Nanobody variants against a bacterial DUF3891 domain-containing protein

Target sequence: MIRQETATDWVLITHPDHARLAGRFADAWGNDRFARPEPYQDIRYAVYHHDDGWLARDAAPSLTPAGLPEAFTRTLVGAYSAFEEIDLPAYLAVRARATAEVAEVNPYAGILVSMHTYNLLSEQADLDSIRPEHRDAHARFLDEQKSWQQETAARLGAAPEALLRGFEFLQCCDNLSLIVCSGYEQPRTLRHTHPDADGVRHTIRCAPAGADTYTLDPWPLAPDKLELEIPCRQVPKAEATTTGAFRAAFAAAPVATRRVTLRRAAA

Starting nanobody, numbered sequentially along the chain: QVQLQESGGGLVQPGGSLRLSCAASGTFFFLLRLGWYRQAPGKERELVASISFNGDTKYAESVEGRFTISRDNVKNTLYLQMNSLKPEDTAMYYCRDILSGSWGQGTQVTVSS

The predicted pose of the binder on its target:
Amino acid sequence: MIRQETATDWVLITHPDHARLAGRFADAWGNDRFARPEPYQDIRYAVYHHDDGWLARDAAPSLTPAGLPEAFTRTLVGAYSAFEEIDLPAYLAVRARATAEVAEVNPYAGILVSMHTYNLLSEQADLDSIRPEHRDAHARFLDEQKSWQQETAARLGAAPEALLRGFEFLQCCDNLSLIVCSGYEQPRTLRHTHPDADGVRHTIRCAPAGADTYTLDPWPLAPDKLELEIPCRQVPKAEATTTGAFRAAFAAAPVATRRVTLRRAAA
Amino acid sequence: QVQLQESGGGLVQPGGSLRLSCAASGTFFFLLRLGWYRQAPGKERELVASISFNGDTKYAESVEGRFTISRDNVKNTLYLQMNSLKPEDTAMYYCRDILSGSWGQGTQVTVSS
Repeated sequence: MIRQETATDWVLITHPDHARLAGRFADAWGNDRFARPEPYQDIRYAVYHHDDGWLARDAAPSLTPAGLPEAFTRTLVGAYSAFEEIDLPAYLAVRARATAEVAEVNPYAGILVSMHTYNLLSEQADLDSIRPEHRDAHARFLDEQKSWQQETAARLGAAPEALLRGFEFLQCCDNLSLIVCSGYEQPRTLRHTHPDADGVRHTIRCAPAGADTYTLDPWPLAPDKLELEIPCRQVPKAEATTTGAFRAAFAAAPVATRRVTLRRAAA
Repeated sequence: QVQLQESGGGLVQPGGSLRLSCAASGTFFFLLRLGWYRQAPGKERELVASISFNGDTKYAESVEGRFTISRDNVKNTLYLQMNSLKPEDTAMYYCRDILSGSWGQGTQVTVSS
């Protein structure tokens, strides 16, 4: 889940719905300055589905020992959580399932989801927080991902340069969606650099610009303004004091809509 | 399964420069966190510099400002530019895939006084 809150309610977005939002950014990407990456349909599938492995877990959500919904929050934007507070074997299982399910439908997209997971668990992870009993499982998982990526890319004849670009694009869309879904309140550069029509690479800056409104600079989208809706659920905090009560309240909560706007930065 | 091959070592005068290269194969180079380590006679291997996927760099205090780590994800090659070399920089230099722990065979750098 991705979690925001009000004074009285938890505001919750599922991982699959976040990934669909990331996919909507991918759909809007492309103008005279910034082209869509290729192979676009495979890359798009990866963006839309990179978190489908979370579907079952988000349908039966849990509370932390501190009584908070287990979730990605704005405090995790730009940082990956310390492993001492994560059940690493369970987390690895979710990530393995996400890759396997995507790869069953689209092996090319599966490579991109695997590369994304590898990066999260290597570059974005606090490796010193991994408990000693989990270090072998973590190392083995990373090695298995690398081997599977190479083997599958060779079988498909996938070009390394195209895979790199698709991976960068996936993480850019994912990062933007997490900023938006978490309601991140400060400016941040999106993941990676992105090539323009002349091959010059740019960092894209995302900045809050009012309630549920963000600017991108330079602007990579086809429309001058993008308005999107995100499914969410509001769960009263008073009804979510145990995991059982939380699950019942979440299941009963009507699906509501958050509206978000992306627009050009003011000149 | 990462295979690492260092080159560019040699004999150089104090104050001189060398550029070390490390060619990588057997995986997607652009995903790796890579580093240069060195081992002087009678000492343990020490980190000289590291570079992340995103290009974030770290340097040992003894080399900061004189050495530059870089990577070329098209050529699958890690570099160490070493300037203002000192006799204390004499060592066997190794590249490493930091997360797998894989090492290259090393290349000797000798700064003669």

All structures and effects described here come from computation, and none has been measured in an experiment.

1. What does F30I do in the nanobody's CDR1 loop? It is predicted to be strongly deleterious. In the parent sequence, Phe30 rests against the target's Met115 and Leu164, whereas the variant cannot be docked with confidence. Isoleucine is also hydrophobic, but its shorter, branched side chain probably cannot cover the same surface as the ring.

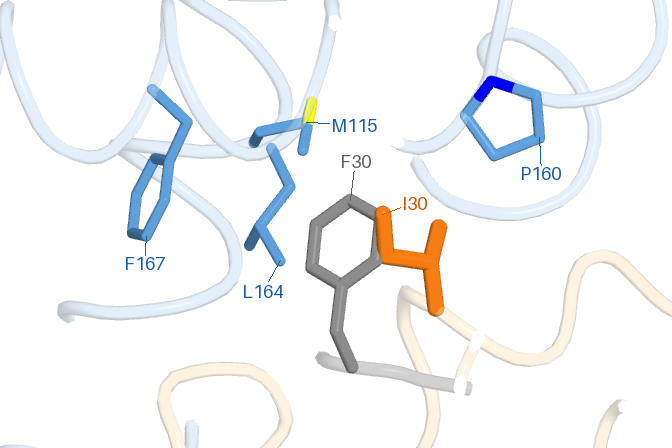
F30I near Met115, Leu164 and Phe167, with the old side chain gray, the new one orange and target residues blue. These views use one predicted model apiece and draw its polar contacts as dashes; some don't hold up in repeat predictions, and the text doesn't count them.

2. How does F28R, also in CDR1, fare? The modelled interaction gets much weaker. Phe28 lies against the target's Met115, Gln149, Ala153, Pro160 and Leu163, and with arginine there is no reliable binding arrangement. This mostly nonpolar patch likely offers little to compensate a positive charge.

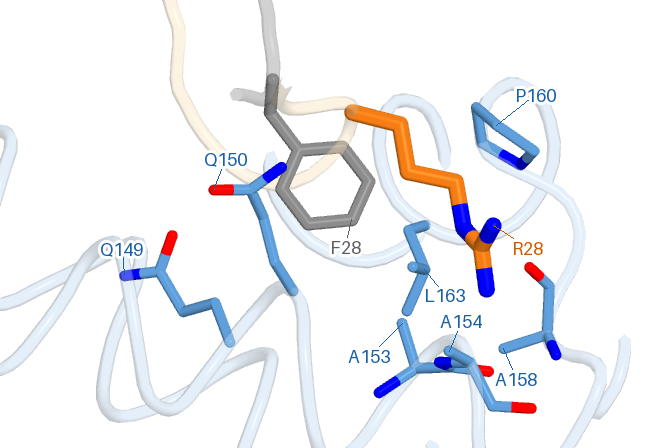
F28R laid onto the parent's pose, near the target's Gln149, Ala153, Pro160 and Leu163.

3. What happens with F30Y? The predicted effect is strongly deleterious, and the nanobody's placement becomes uncertain. Tyrosine keeps the ring that meets the target's Met115 and Leu164, but adds a hydroxyl that may be crowded or lack a partner. Together with the isoleucine variant, this suggests a close fit around phenylalanine.

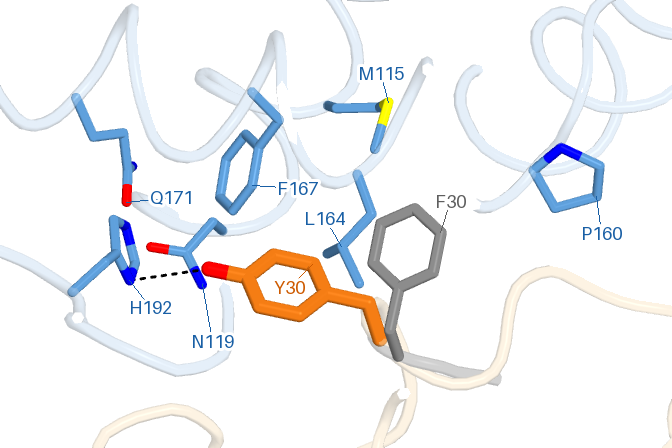
F30Y beside the target's Met115, Leu164 and Phe167.

4. What is the effect of L31Q in CDR1? The modelled interaction gets weaker. Leu31 nestles against the target's Met115, Tyr118 and Phe167, while the variant has no dependable pose. Glutamine is of broadly similar size, but burying its polar amide among these side chains is probably costly.

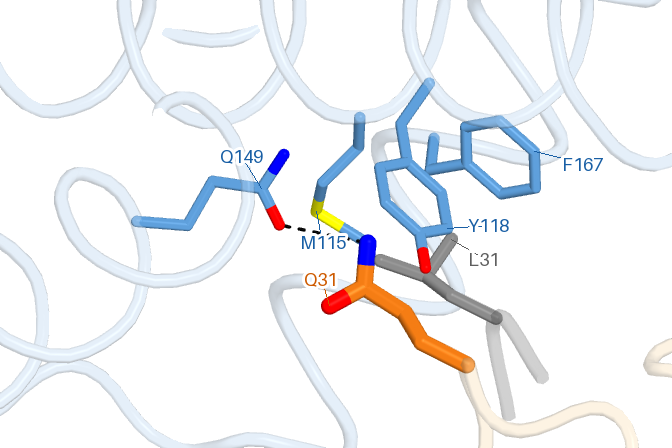
L31Q with the target's Met115, Tyr118 and Phe167.

5. What does S52T do in CDR2? It is predicted to be neutral. Ser52 only grazes the target's Glu123, and threonine, which keeps the hydroxyl and adds a methyl group, makes fuller contact with it. That brings no clear gain, so the parent sequence keeps serine.

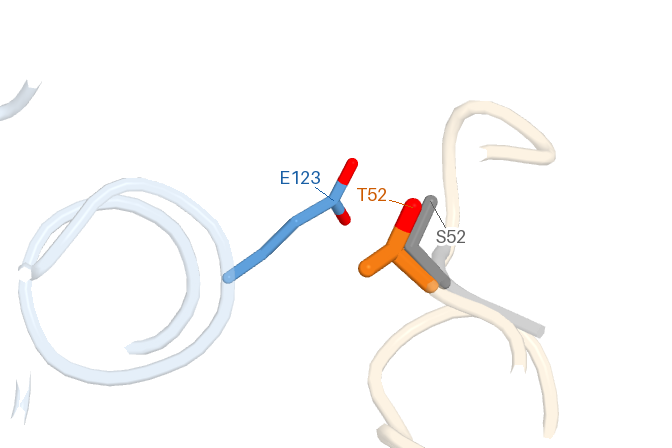
S52T next to the target's Glu123.

6. And S52G, at the same position? The modelled interaction gets much weaker, with no trustworthy docking. Losing a light contact with the target's Glu123 hardly explains so large an effect. Since serine and threonine both serve, a small side chain may help hold CDR2 in shape, while glycine leaves it too flexible.

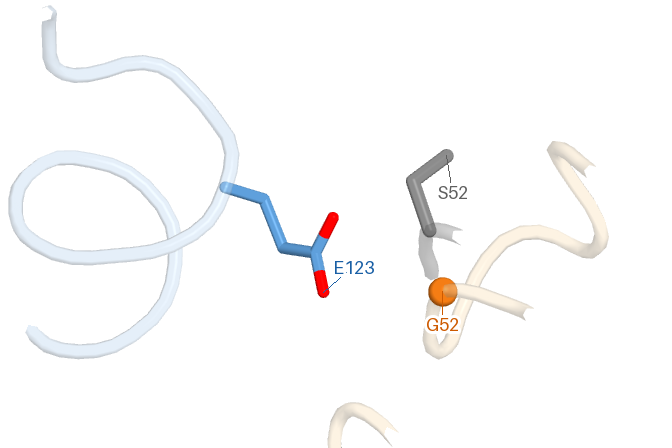
S52G next to the target's Glu123.

7. How does S100N in CDR3 compare? This swap is predicted to be strongly deleterious. Ser100 just brushes the target's Asp143 and Lys146, and the asparagine variant cannot be placed reliably. The larger amide might disturb the loop, but such faint contacts do not establish a cause.

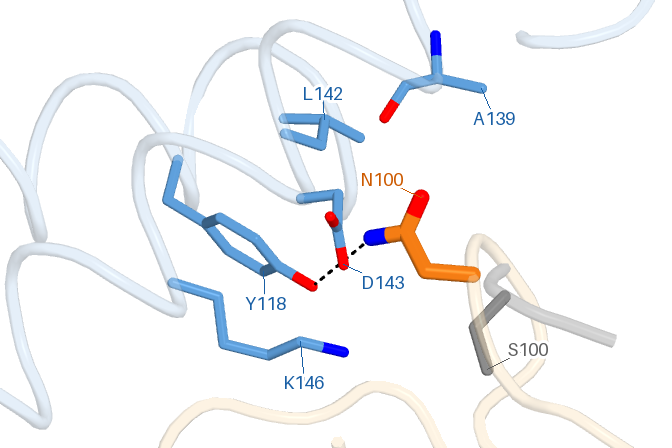
S100N near the target's Leu142, Asp143 and Lys146.

8. What comes of F28K? The modelled interaction becomes far weaker, and the binding geometry is uncertain. As with arginine, a flexible, charged chain replaces the ring lying against the target's Met115, Ala153, Pro160 and Leu163. Both results suggest that this patch needs a hydrophobic partner.

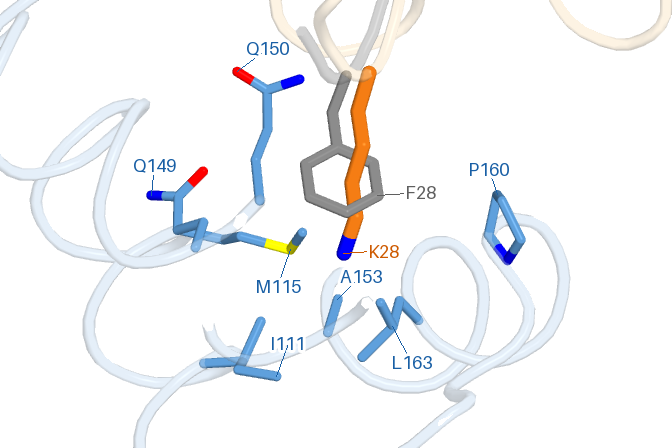
F28K laid onto the parent's pose, near the target's Met115, Ala153, Pro160 and Leu163.

9. What does L32F do in CDR1? It is predicted to be deleterious. Leu32 makes only glancing contact with the target's Tyr118, Glu123 and Lys146, and phenylalanine yields no convincing complex. A rigid, bulky ring may fit poorly in these fairly polar surroundings.

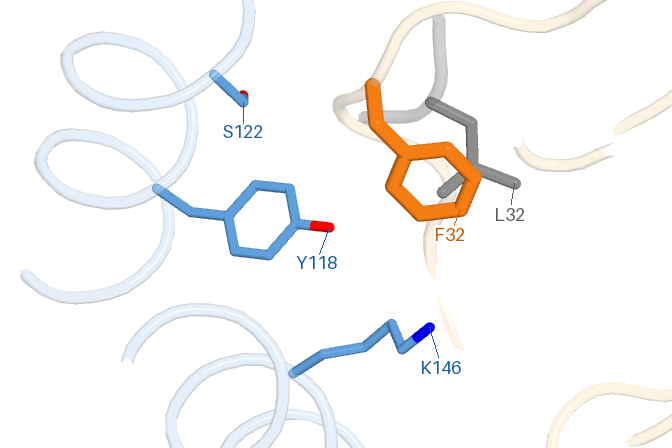
L32F with the target's Tyr118, Ser122 and Lys146.

10. How does G26K, at the start of CDR1, turn out? The modelled interaction gets much weaker. Gly26 skims the target's Gln150, while the lysine variant lacks a well-defined pose. That slight contact explains little, although the loop may rely on a backbone shape that glycine adopts more easily than other residues.

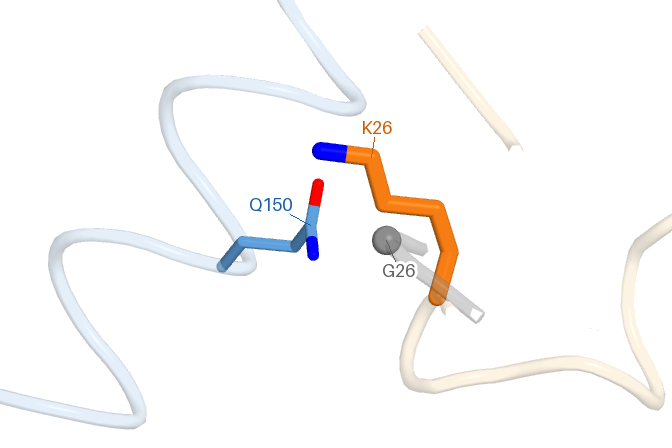
G26K laid onto the parent's pose, near the target's Gln150.

11. What follows from L99E in CDR3? A strongly deleterious effect is predicted. Leu99 sits against the target's Ser122, and with glutamate the nanobody has no secure placement. The site, which also has the target's Tyr118 and Leu142 nearby, probably suits a nonpolar side chain better than a carboxylate shielded from water.

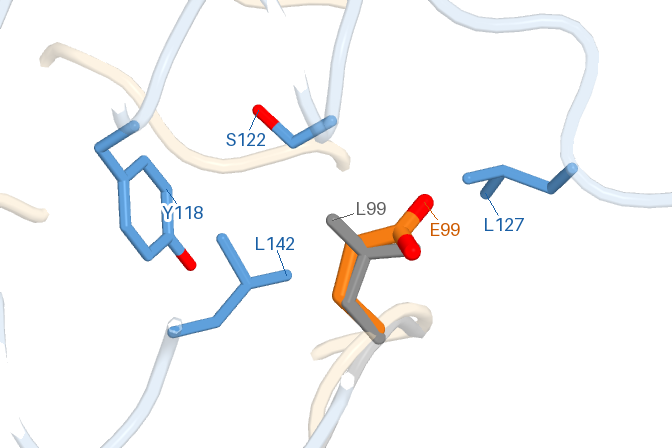
L99E laid onto the parent's pose, near the target's Tyr118, Ser122 and Leu142.

12. What about L32D? It is predicted to be beneficial. Where leucine made only marginal contact, Asp32 leans against the target's Tyr118, hydrogen-bonds to it and forms a salt bridge with Lys146. A short acid seems to complement these partners in a way that neither leucine nor phenylalanine can. The rest of CDR1 adjusts: Thr27 gains a hydrogen bond to the target's Gln150, and Phe29 meets Met115 and Leu164, while Phe28 loses contact with Met115 and Gln149, and Phe30 with Met115. L32D joins the parent sequence.

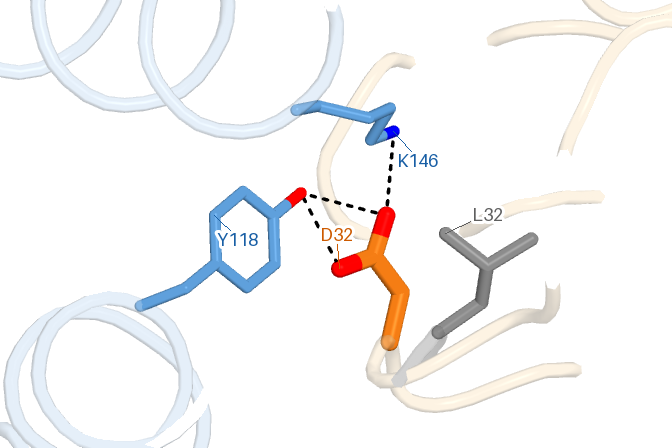
L32D with the target's Tyr118 and Lys146.

13. What does F53T in CDR2 do on this background? The modelled interaction gets much stronger. Phe53 lay against the target's Leu164, Phe167 and His192, with a backbone hydrogen bond to Glu123. Thr53 gives up the ring's contacts, but keeps that bond, sits against Glu123 and adds side-chain hydrogen bonds to Asn119 and Glu123. These polar partners probably reward a small hydroxyl more than the nonpolar surface rewarded a ring. Elsewhere in the nanobody, Phe28 and Phe30 recover the contacts they had lost, Phe29 gives up its new ones, and Asn54 loses a hydrogen bond to the target's His192. F53T is carried forward.

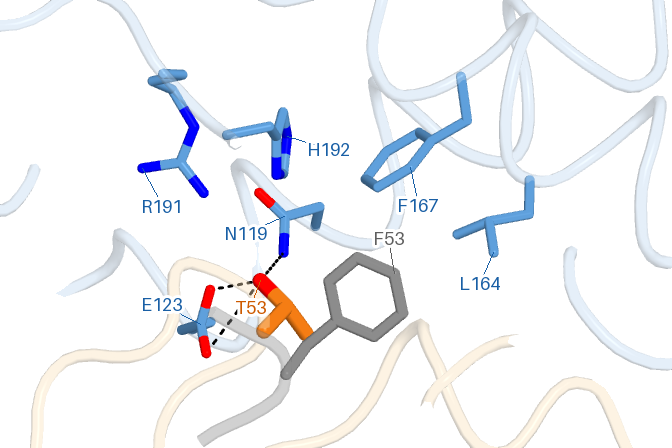
F53T among the target's Asn119, Glu123, Leu164, Phe167 and His192.

14. What is the result of L99V? The swap is predicted to be beneficial. In the current parent sequence, Leu99 contacts the target's Tyr118, Ser122 and Leu142, and valine retains only Tyr118 and Ser122. Meanwhile, the nanobody's Thr53 gains a hydrogen bond to the target's Arg191. Unlike glutamate, valine keeps the position nonpolar, and its branching close to the backbone may let the nanobody settle more favorably. L99V is kept.

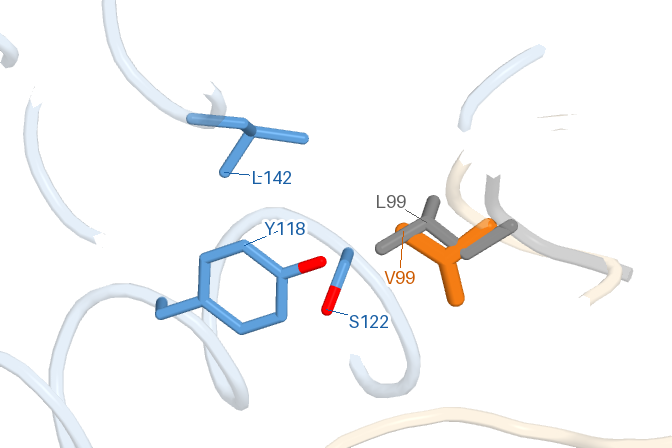
L99V with the target's Tyr118, Ser122 and Leu142.

15. What does V99I then do? It is predicted to be neutral. Isoleucine preserves valine's contacts with the target's Tyr118 and Ser122 and also reaches Glu123, without a clear benefit. Both residues branch close to the backbone, suggesting that this shape matters more than length. Valine stays.

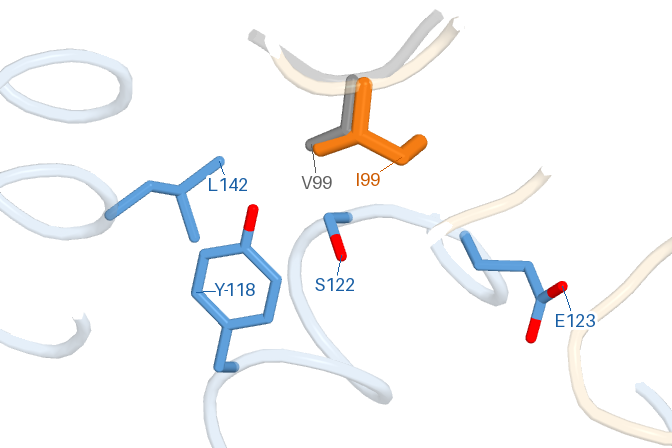
V99I with the target's Tyr118, Ser122, Glu123 and Leu142.

The best design overall carries L32D+F53T+L99V. Its interface is modelled with confidence, and its predicted interaction is much stronger than that of the starting nanobody.

Final sequence: QVQLQESGGGLVQPGGSLRLSCAASGTFFFLDRLGWYRQAPGKERELVASISTNGDTKYAESVEGRFTISRDNVKNTLYLQMNSLKPEDTAMYYCRDIVSGSWGQGTQVTVSS

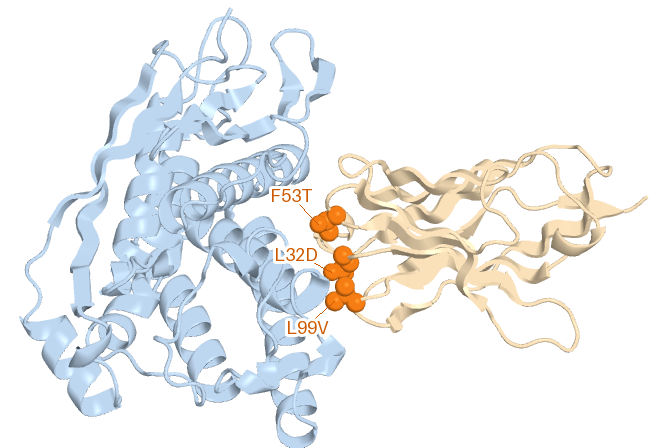
The final complex, with the target pale blue, the nanobody pale orange and the side chains changed from the start as orange spheres.

For this target, the predictions favor a hydrophobic CDR1 core with short polar side chains around it. The nanobody's Phe28, Phe30 and Leu31 cover a helical surface formed by the target's Met115, Tyr118, Ala153, Leu163, Leu164 and Phe167. Beside this core, aspartate at binder position 32 pairs with the target's Tyr118 and Lys146, and threonine at 53 hydrogen-bonds to its Asn119, Glu123 and Arg191. Position 99 does best with valine or isoleucine against the target's Tyr118 and Ser122.

The predictions also favor keeping the binder's Gly26, whose backbone bonds to the target's Gln150 in the final model, along with serine or threonine at 52 and serine at 100. They argue against positive charge at 26 or 28, isoleucine or tyrosine at 30, glutamine at 31, phenylalanine at 32, glycine at 52, glutamate at 99 and asparagine at 100.